An arginine, long, flexible and positively charged, sits on a strand near the N-terminus of bacterial methylated-DNA--protein-cysteine methyltransferase. Together with nearby loops and a helix, that strand forms the site considered here for an 81-residue minibinder. All structures and binding outcomes described here are computational predictions, not measurements.

Target sequence: MNHFVYAMPQGRLTIVASETALTNIYFGVKELDMPFAPSKITNDAATQLQEYFAKKRTSFDLPIQLKGTPFQLEVWNALRDIPYGQTRTYAQIAETAGRPNAFRAVGSANNRNPLPIVVPCHRVVGSDGDLVGYAYGLKLKRFLLELEGVDVDGLKRR

Starting binder sequence: SKKYKFYGYEVSDEFIELTAELAKENLRKALEEKKKGNIKQAFYYFKNSLLSVRFLSFVLKGDKKEFFEILKELKKIIKEN

Computed backbone of the complex, before any changes:
């Protein structure tokens, strides 16, 4: 396990990996009880994130490892199927995760996503087009959606 | 005081300076690891330095003088090691 800090347009990211997979992305500087050094995996993640912010990448090709409850894993895997520049509602994700009435629990799982951006929790919105919650702030959620070409204000016309 | 933007985020002069210092610090660390024979680790620090430079090249497109001063400092570090 290692972690290192990278500069991105929205601020610093702390990227965490095992010897084989990306495990966590934190916004800001985070001190962790593991070696503070870059690795191939953390550098590859940072490279692809830079490409994403520069609009030169629409999907990620990174080894990832997600740890969570069975329900969290179903939610996070459902998020990975949301294409760049598209959105889904919490209810749609709940249905995909096998619990079609559990949209509040989907919201909780969404906010506990260990790999924001790479696992696209920002692409989940309310049924009326409201952005609703985002663990990292609604300003960042709007920024990511608009970067991907989503007409955020147009979601409410739906 | 100059203001730079990247996709709706303001990037402050202080953050640009911090990023330039990170680029220099990681380059020095890369050269230090190379001298110890830790070639893989040296390469990882060098790549990180390049990522900081790449970020600065995007943000400083309209301020070539400031970007070239940062490149000049990086060249000095390489020359002195």
């Amino acid at each position: 396990m290692n972690h290192f800090v990278y500069a991105m347009p929205q601020g610093r990211l702390t990227i965490v990996a095992s010897e084989t997979a990306l495990t966590n992305i934190y916004f800001g500087v985070k001190e962790l009880d593991m070696p503070f050094a870059p690795s191939k995996i953390t550098n590859d993640a940072a490279t692809q994130l830079q490409e994403y912010f520069a609009k030169k990448r629409t999907s990620f090709d990174l080894p990832i490892q997600l740890k969570g409850t069975p329900f969290q894993l179903e939610v996070w895997n459902a998020l990975r199927d949301i294409p760049y520049g598209q959105t889904r509602t919490y209810a749609q994700i709940a249905e995909t995760a096998g619990r079609p009435n559990a949209f509040r629990a989907v919201g909780s799982a969404n906010n506990r996503n260990p790999l924001p951006i790479v696992v696209p929790c920002h692409r989940v919105v309310g049924s009326d087009g409201d952005l609703v919650g985002y663990a990292y702030g609604l300003k960042l959620k709007r920024f990511l959606l608009e970067l991907e070409g989503v007409d955020v204000d147009g979601l409410k016309r739906r | 005081s100059k203001k730079y933007k990247f996709y709706g985020y303001e990037v402050s002069d202080e953050f640009i300076e911090l990023t330039a210092e990170l680029a220099k610090e990681n380059l020095r660390k890369a050269l230090e690891e190379k001298k110890k024979g830790n070639i893989k680790q040296a390469f990882y620090y060098f790549k990180n330095s390049l990522l900081s430079v790449r970020f600065l090249s995007f943000v400083l497109k309209g301020d070539k003088k400031e970007f070239f001063e940062i490149l000049k400092e990086l060249k000095k570090i390489i020359k002195e090691n």

Each mutant is compared with the parent sequence, meaning the best design so far. The starting binder has no reliable computed position on the target, so what its residues touch is unknown.

The first mutant, L18→F/N48→R/R54→V, adds an aromatic ring to binder helix 1 and moves a positive charge along helix 2. It ranks lower and is set aside, with no dependable pose to explain why.

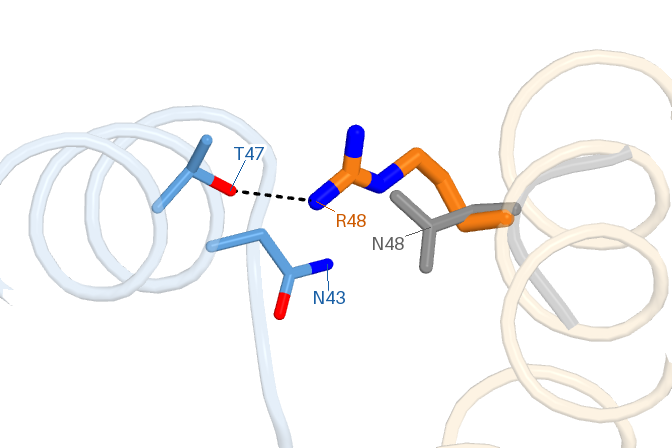
N48→R near target N43 and T47, with the parent overlaid on the mutant's pose, the old side chain gray, the new one orange and target residues blue. Throughout, dashed lines are the polar contacts of just the one model drawn; the text follows the consensus of the predictions, so the two can differ.

F58→R replaces an aromatic side chain on binder helix 2 with a charged one. Predicted affinity decreases. The position may prefer a nonpolar group, though no contacts confirm this.

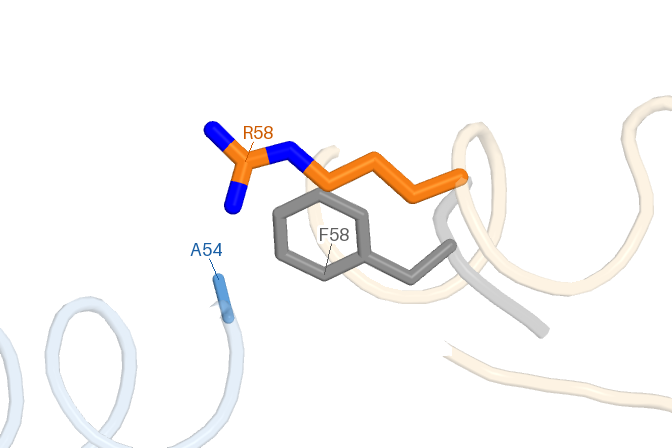
F58→R beside target A54.

N48→D/F58→K puts two opposite charges on that helix. The pair is predicted to be harmful, perhaps because charged groups are costly to remove from water.

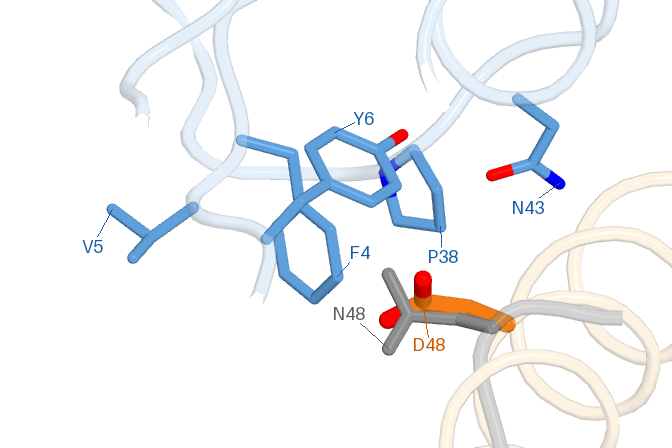
N48→D with target F4, V5, Y6, P38 and N43.

In Y9→D/Y45→T, tyrosines on binder strand 2 and helix 2 give way to short polar residues. This mutant ranks lower. Lost aromatic surface at either position is a plausible cause.

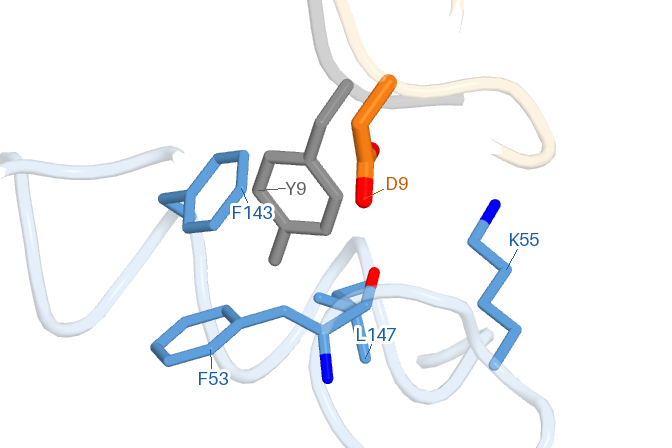
Y9→D with target F53, K55, F143 and L147, the parent overlaid on the mutant's pose.

Y9→F/Q41→A/F55→Y removes one ring hydroxyl from the binder, adds another and trims a glutamine. Predicted affinity decreases although both rings survive, and the three effects cannot be separated.

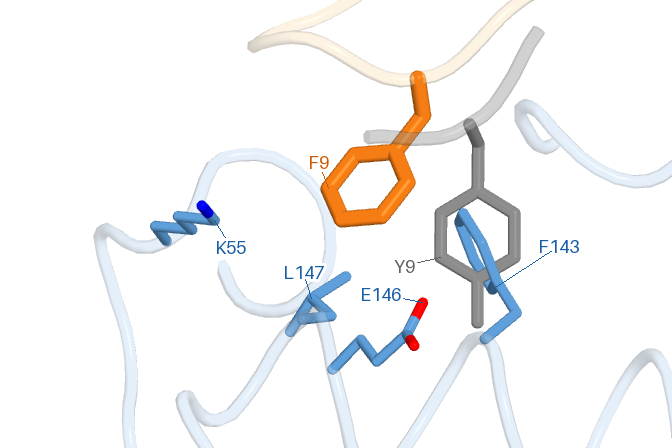
Y9→F with target K55, F143, E146 and L147, the parent overlaid on the mutant's pose.

L51→Q exchanges a leucine on binder helix 2 for an amide of similar size. The substitution is predicted to be harmful, which suggests that hydrophobic character matters here.

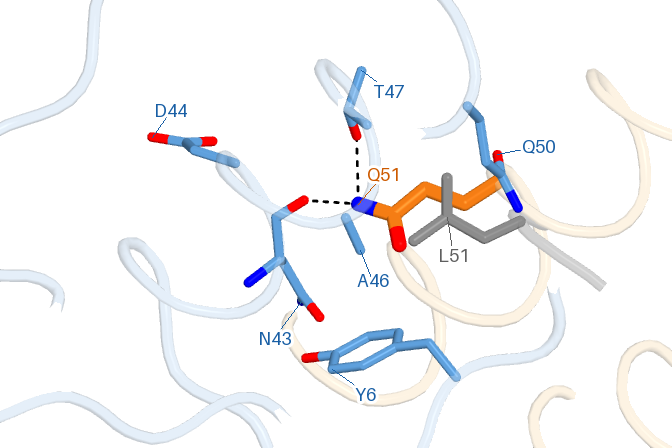
L51→Q among target Y6, N43, D44, A46, T47 and Q50.

Y45→L/N48→M places aliphatic side chains on neighboring turns of binder helix 2. It ranks below the parent sequence, and the pose is too uncertain to supply a reason.

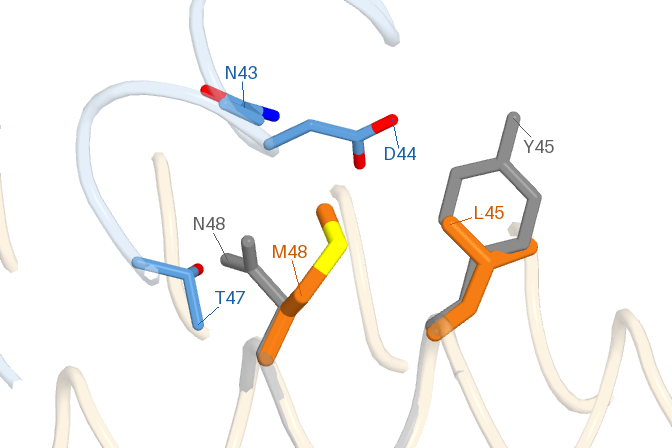
Y45→L/N48→M with target N43, D44 and T47, the parent overlaid on the mutant's pose.

A30→S/F58→R combines a new hydroxyl on binder helix 1 with the arginine seen earlier. Predicted affinity decreases. The arginine does the same alone, so it may be enough to account for this.

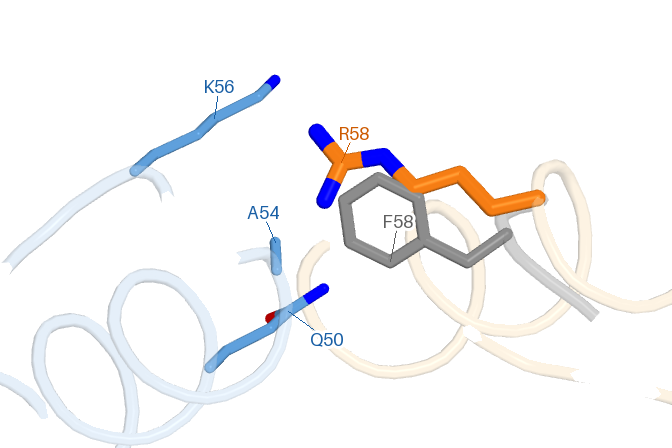
F58→R with target Q50, A54 and K56.

F15→E/Q41→W trades a ring on binder helix 1 for an acid and adds a bulky indole to helix 2. The combination is predicted to be harmful, and either substitution could be responsible.

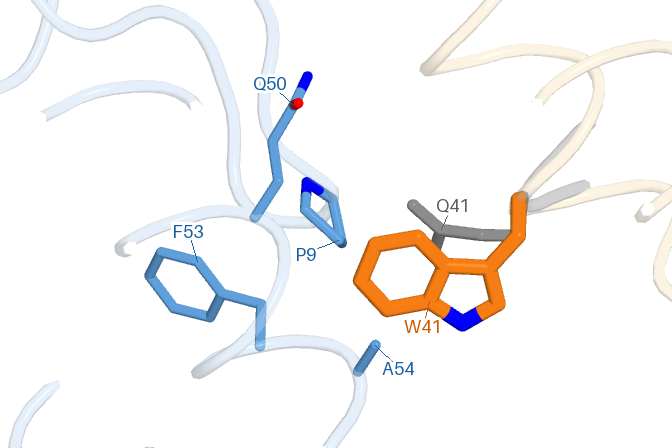
Q41→W with target P9, Q50, F53 and A54, the parent overlaid on the mutant's pose.

Y45→V/L51→S/R54→T shortens three side chains along binder helix 2. The mutant ranks lower. These replacements offer less packing surface and generally suit helices less well, and both drawbacks may contribute.

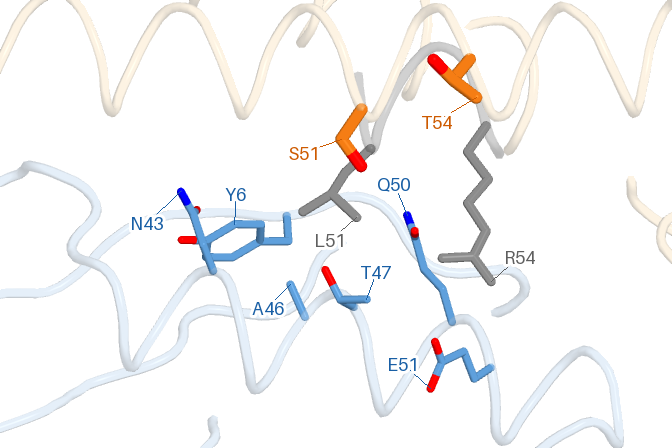
L51→S/R54→T with target Y6, N43, A46, T47, Q50 and E51.

Y7→M/N48→Q puts methionine in a binder loop and lengthens the amide at position 48 by one carbon. Predicted affinity decreases, with no reliable contacts to interpret.

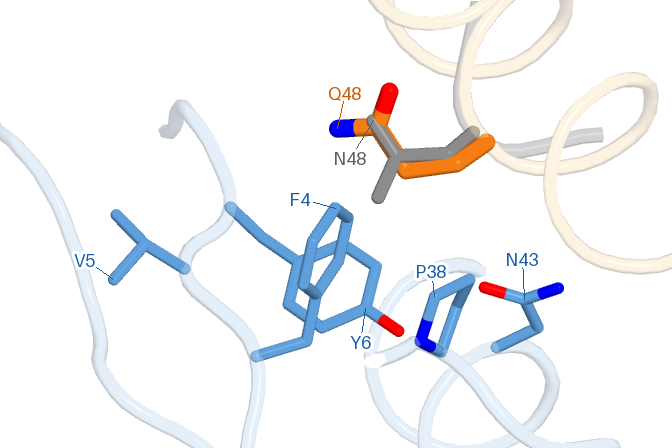
N48→Q with target F4, V5, Y6, P38 and N43.

L18→F/Y44→F/L51→K gives the binder two phenylalanines and a lysine. It is predicted to be harmful. That fits a nonpolar preference at position 51, although the lysine is not tested alone.

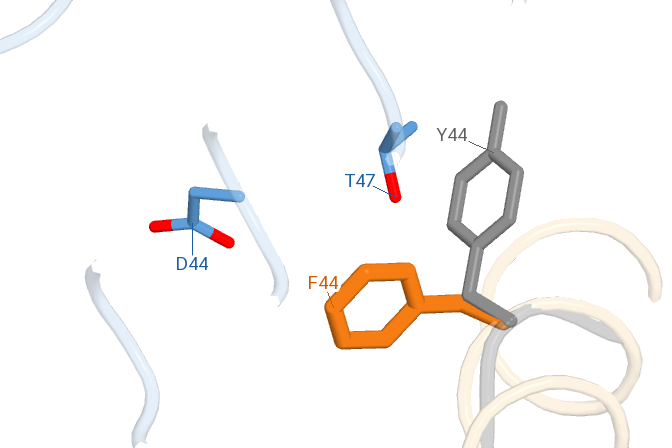
Y44→F with target D44 and T47, the parent overlaid on the mutant's pose.

Y44→T keeps a hydroxyl on binder helix 2 but removes the ring. This mutant ranks lower, possibly because threonine lacks the reach and broad face of tyrosine.

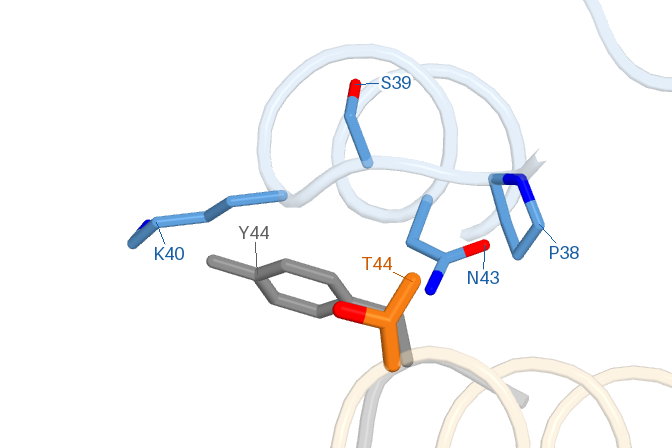
Y44→T with target P38, S39, K40 and N43.

Y7→N/F15→Y puts a small amide in the binder loop and adds a hydroxyl to a ring on helix 1. Predicted affinity increases greatly, and this mutant becomes the parent sequence.

The binder now has a well-defined pose. Its N7 hydrogen-bonds to the backbone of target A54. Its Y15 rests against target A7, G11 and R12 and hydrogen-bonds to the backbone of target M8 and G11. A phenylalanine side chain cannot make those bonds, and glycine leaves its backbone easy to approach, so the hydroxyl plausibly helps fix the binder in place. Since the substitutions arrive together, neither can take sole credit.

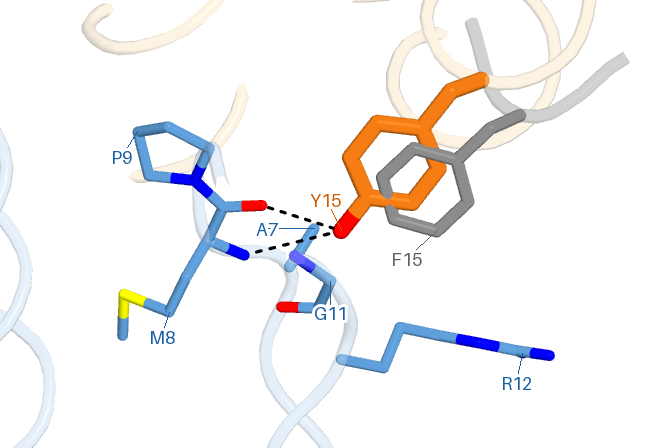
F15→Y with target A7, M8, P9, G11 and R12.

E66→K reverses a charge on binder helix 3, where the glutamate has no lasting contact with the target. The mutant ranks higher, and the substitution is carried forward.

The lysine has no consistent target partner either. Elsewhere, binder F58 gains contact with target A54, while binder Y15 loses target A7 and binder L51 loses target A46. These shifts do not clearly explain the result, which might reflect overall charge or the binder's own fold.

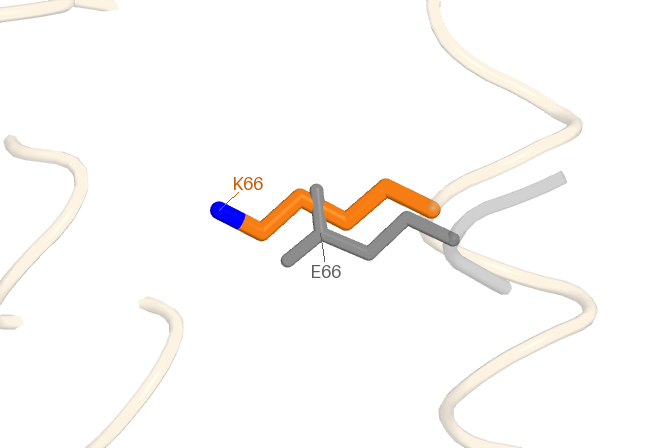
E66→K, with no target residue close enough to draw.

L18→E/L22→E/N48→A alters two binder helices. In the parent sequence, L18 leans on target R12, L22 only grazes target A7 and R12, and N48 lies against target F4 and Y6. The mutant ranks far higher, and all three substitutions join the parent sequence.

Both new glutamates form salt bridges with target R12. They sit about one helical turn apart and offer the arginine a complementary charge that leucine cannot. Binder A48 nestles against target F4 and P38, where a methyl group may fit better than the larger residues tried there. In addition, binder Y15 regains target A7 and hydrogen-bonds to target R12, and binder L51 reaches target N43. Charge pairing and a closer fit may both contribute, in unknown shares.

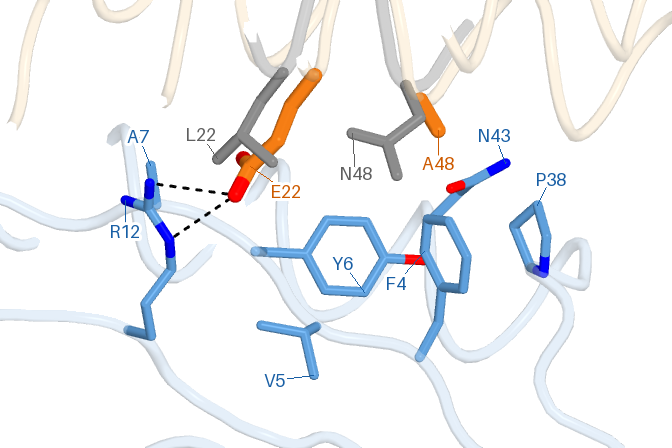
L22→E/N48→A with target F4, V5, Y6, A7, R12, P38 and N43.

N7→K/A48→N/F58→K introduces two lysines and restores an asparagine. In the current parent sequence, N7 hydrogen-bonds to the backbone of target F53, A48 touches target F4 and P38, and F58 lies against target Q50. Predicted affinity decreases sharply, and the parent sequence is retained.

The mutant can no longer be positioned with confidence, so its contacts are unknown. Crowding at binder position 48 and a charge at 58 would both fit earlier results, and the loop's hydrogen bond may also be lost.

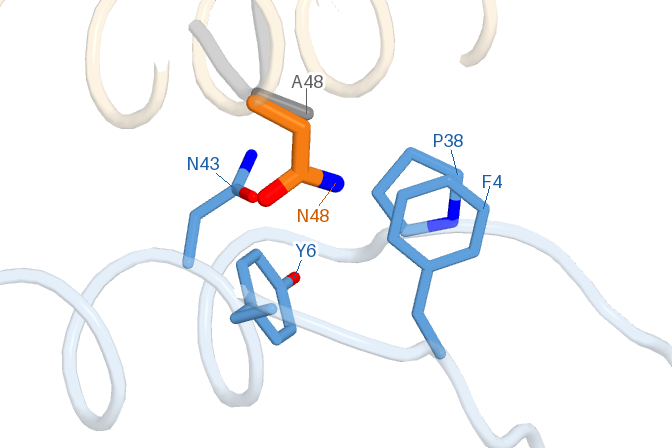
A48→N with target F4, Y6, P38 and N43, the mutant overlaid on the parent's pose.

F6→I/L51→S shrinks two nonpolar side chains. Binder F6, on strand 1, touches target P9, F53 and A54. Binder L51 sits against target Y6, N43 and T47, and its backbone hydrogen-bonds to target Q50. The pair is predicted to be harmful and is not kept.

Binder I6 reaches only target P9. Binder S51 keeps target Y6 and the backbone bond, and adds a hydrogen bond to target Q50, but loses target N43 and T47. Binder Y15 also gives up its hydrogen bond to target R12, and binder R54 its packing against target Q50. The new polar bond apparently cannot repay these losses.

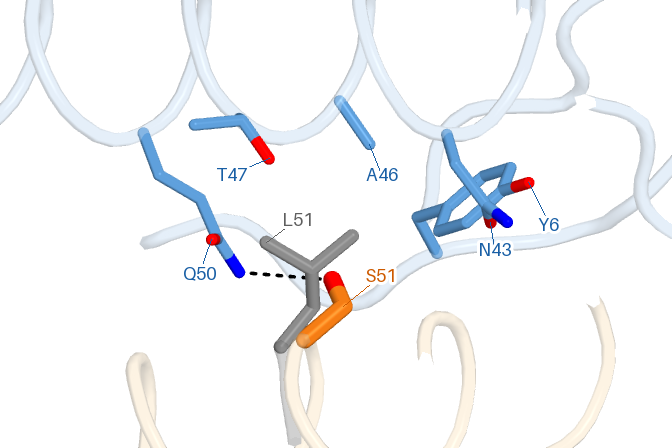
L51→S with target Y6, N43, A46, T47 and Q50.

The best design overall carries Y7→N/F15→Y/L18→E/L22→E/N48→A/E66→K. It ranks far higher than the starting binder, and its interface is predicted with confidence.

Final binder sequence: SKKYKFNGYEVSDEYIEETAEEAKENLRKALEEKKKGNIKQAFYYFKASLLSVRFLSFVLKGDKKKFFEILKELKKIIKEN

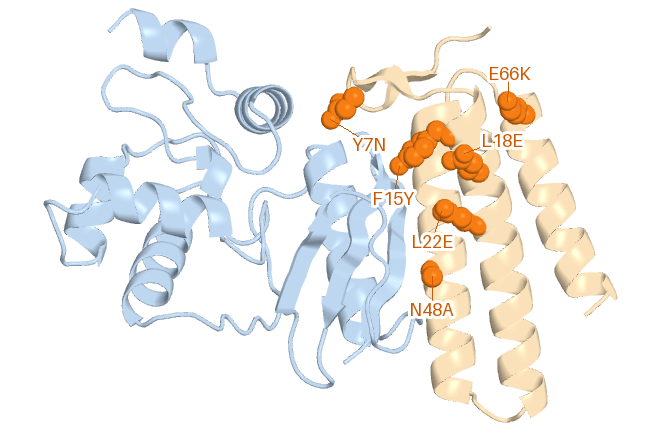
The whole final complex, with the target pale blue, the binder pale orange and side chains that differ from the start as orange spheres.

The predictions favor a binder whose first helix meets target R12 with polar partners: glutamates at 18 and 22 for salt bridges, threonine at 19 for a hydrogen bond, and a tyrosine at 15 that also bonds to the neighboring target backbone. Around target P9, the favored design has aromatic rings at binder positions 6, 9 and 55, while asparagine at 7 reaches the backbone of target F53.

Along binder helix 2, the predictions favor tyrosines at 44 and 45 against target P38, a small alanine at 48 beside target F4, leucine at 51 against target Y6, and phenylalanine at 58 against target Q50. Binder R54 adds a salt bridge to target E51. Away from the interface, lysine is preferred to glutamate at binder position 66.

Single substitutions argue against threonine at binder position 44, glutamine at 51 and arginine at 58. With less certainty, the combined mutants argue against larger residues at 48, lysine at 7, and removing the rings at 6, 9, 15 and 45.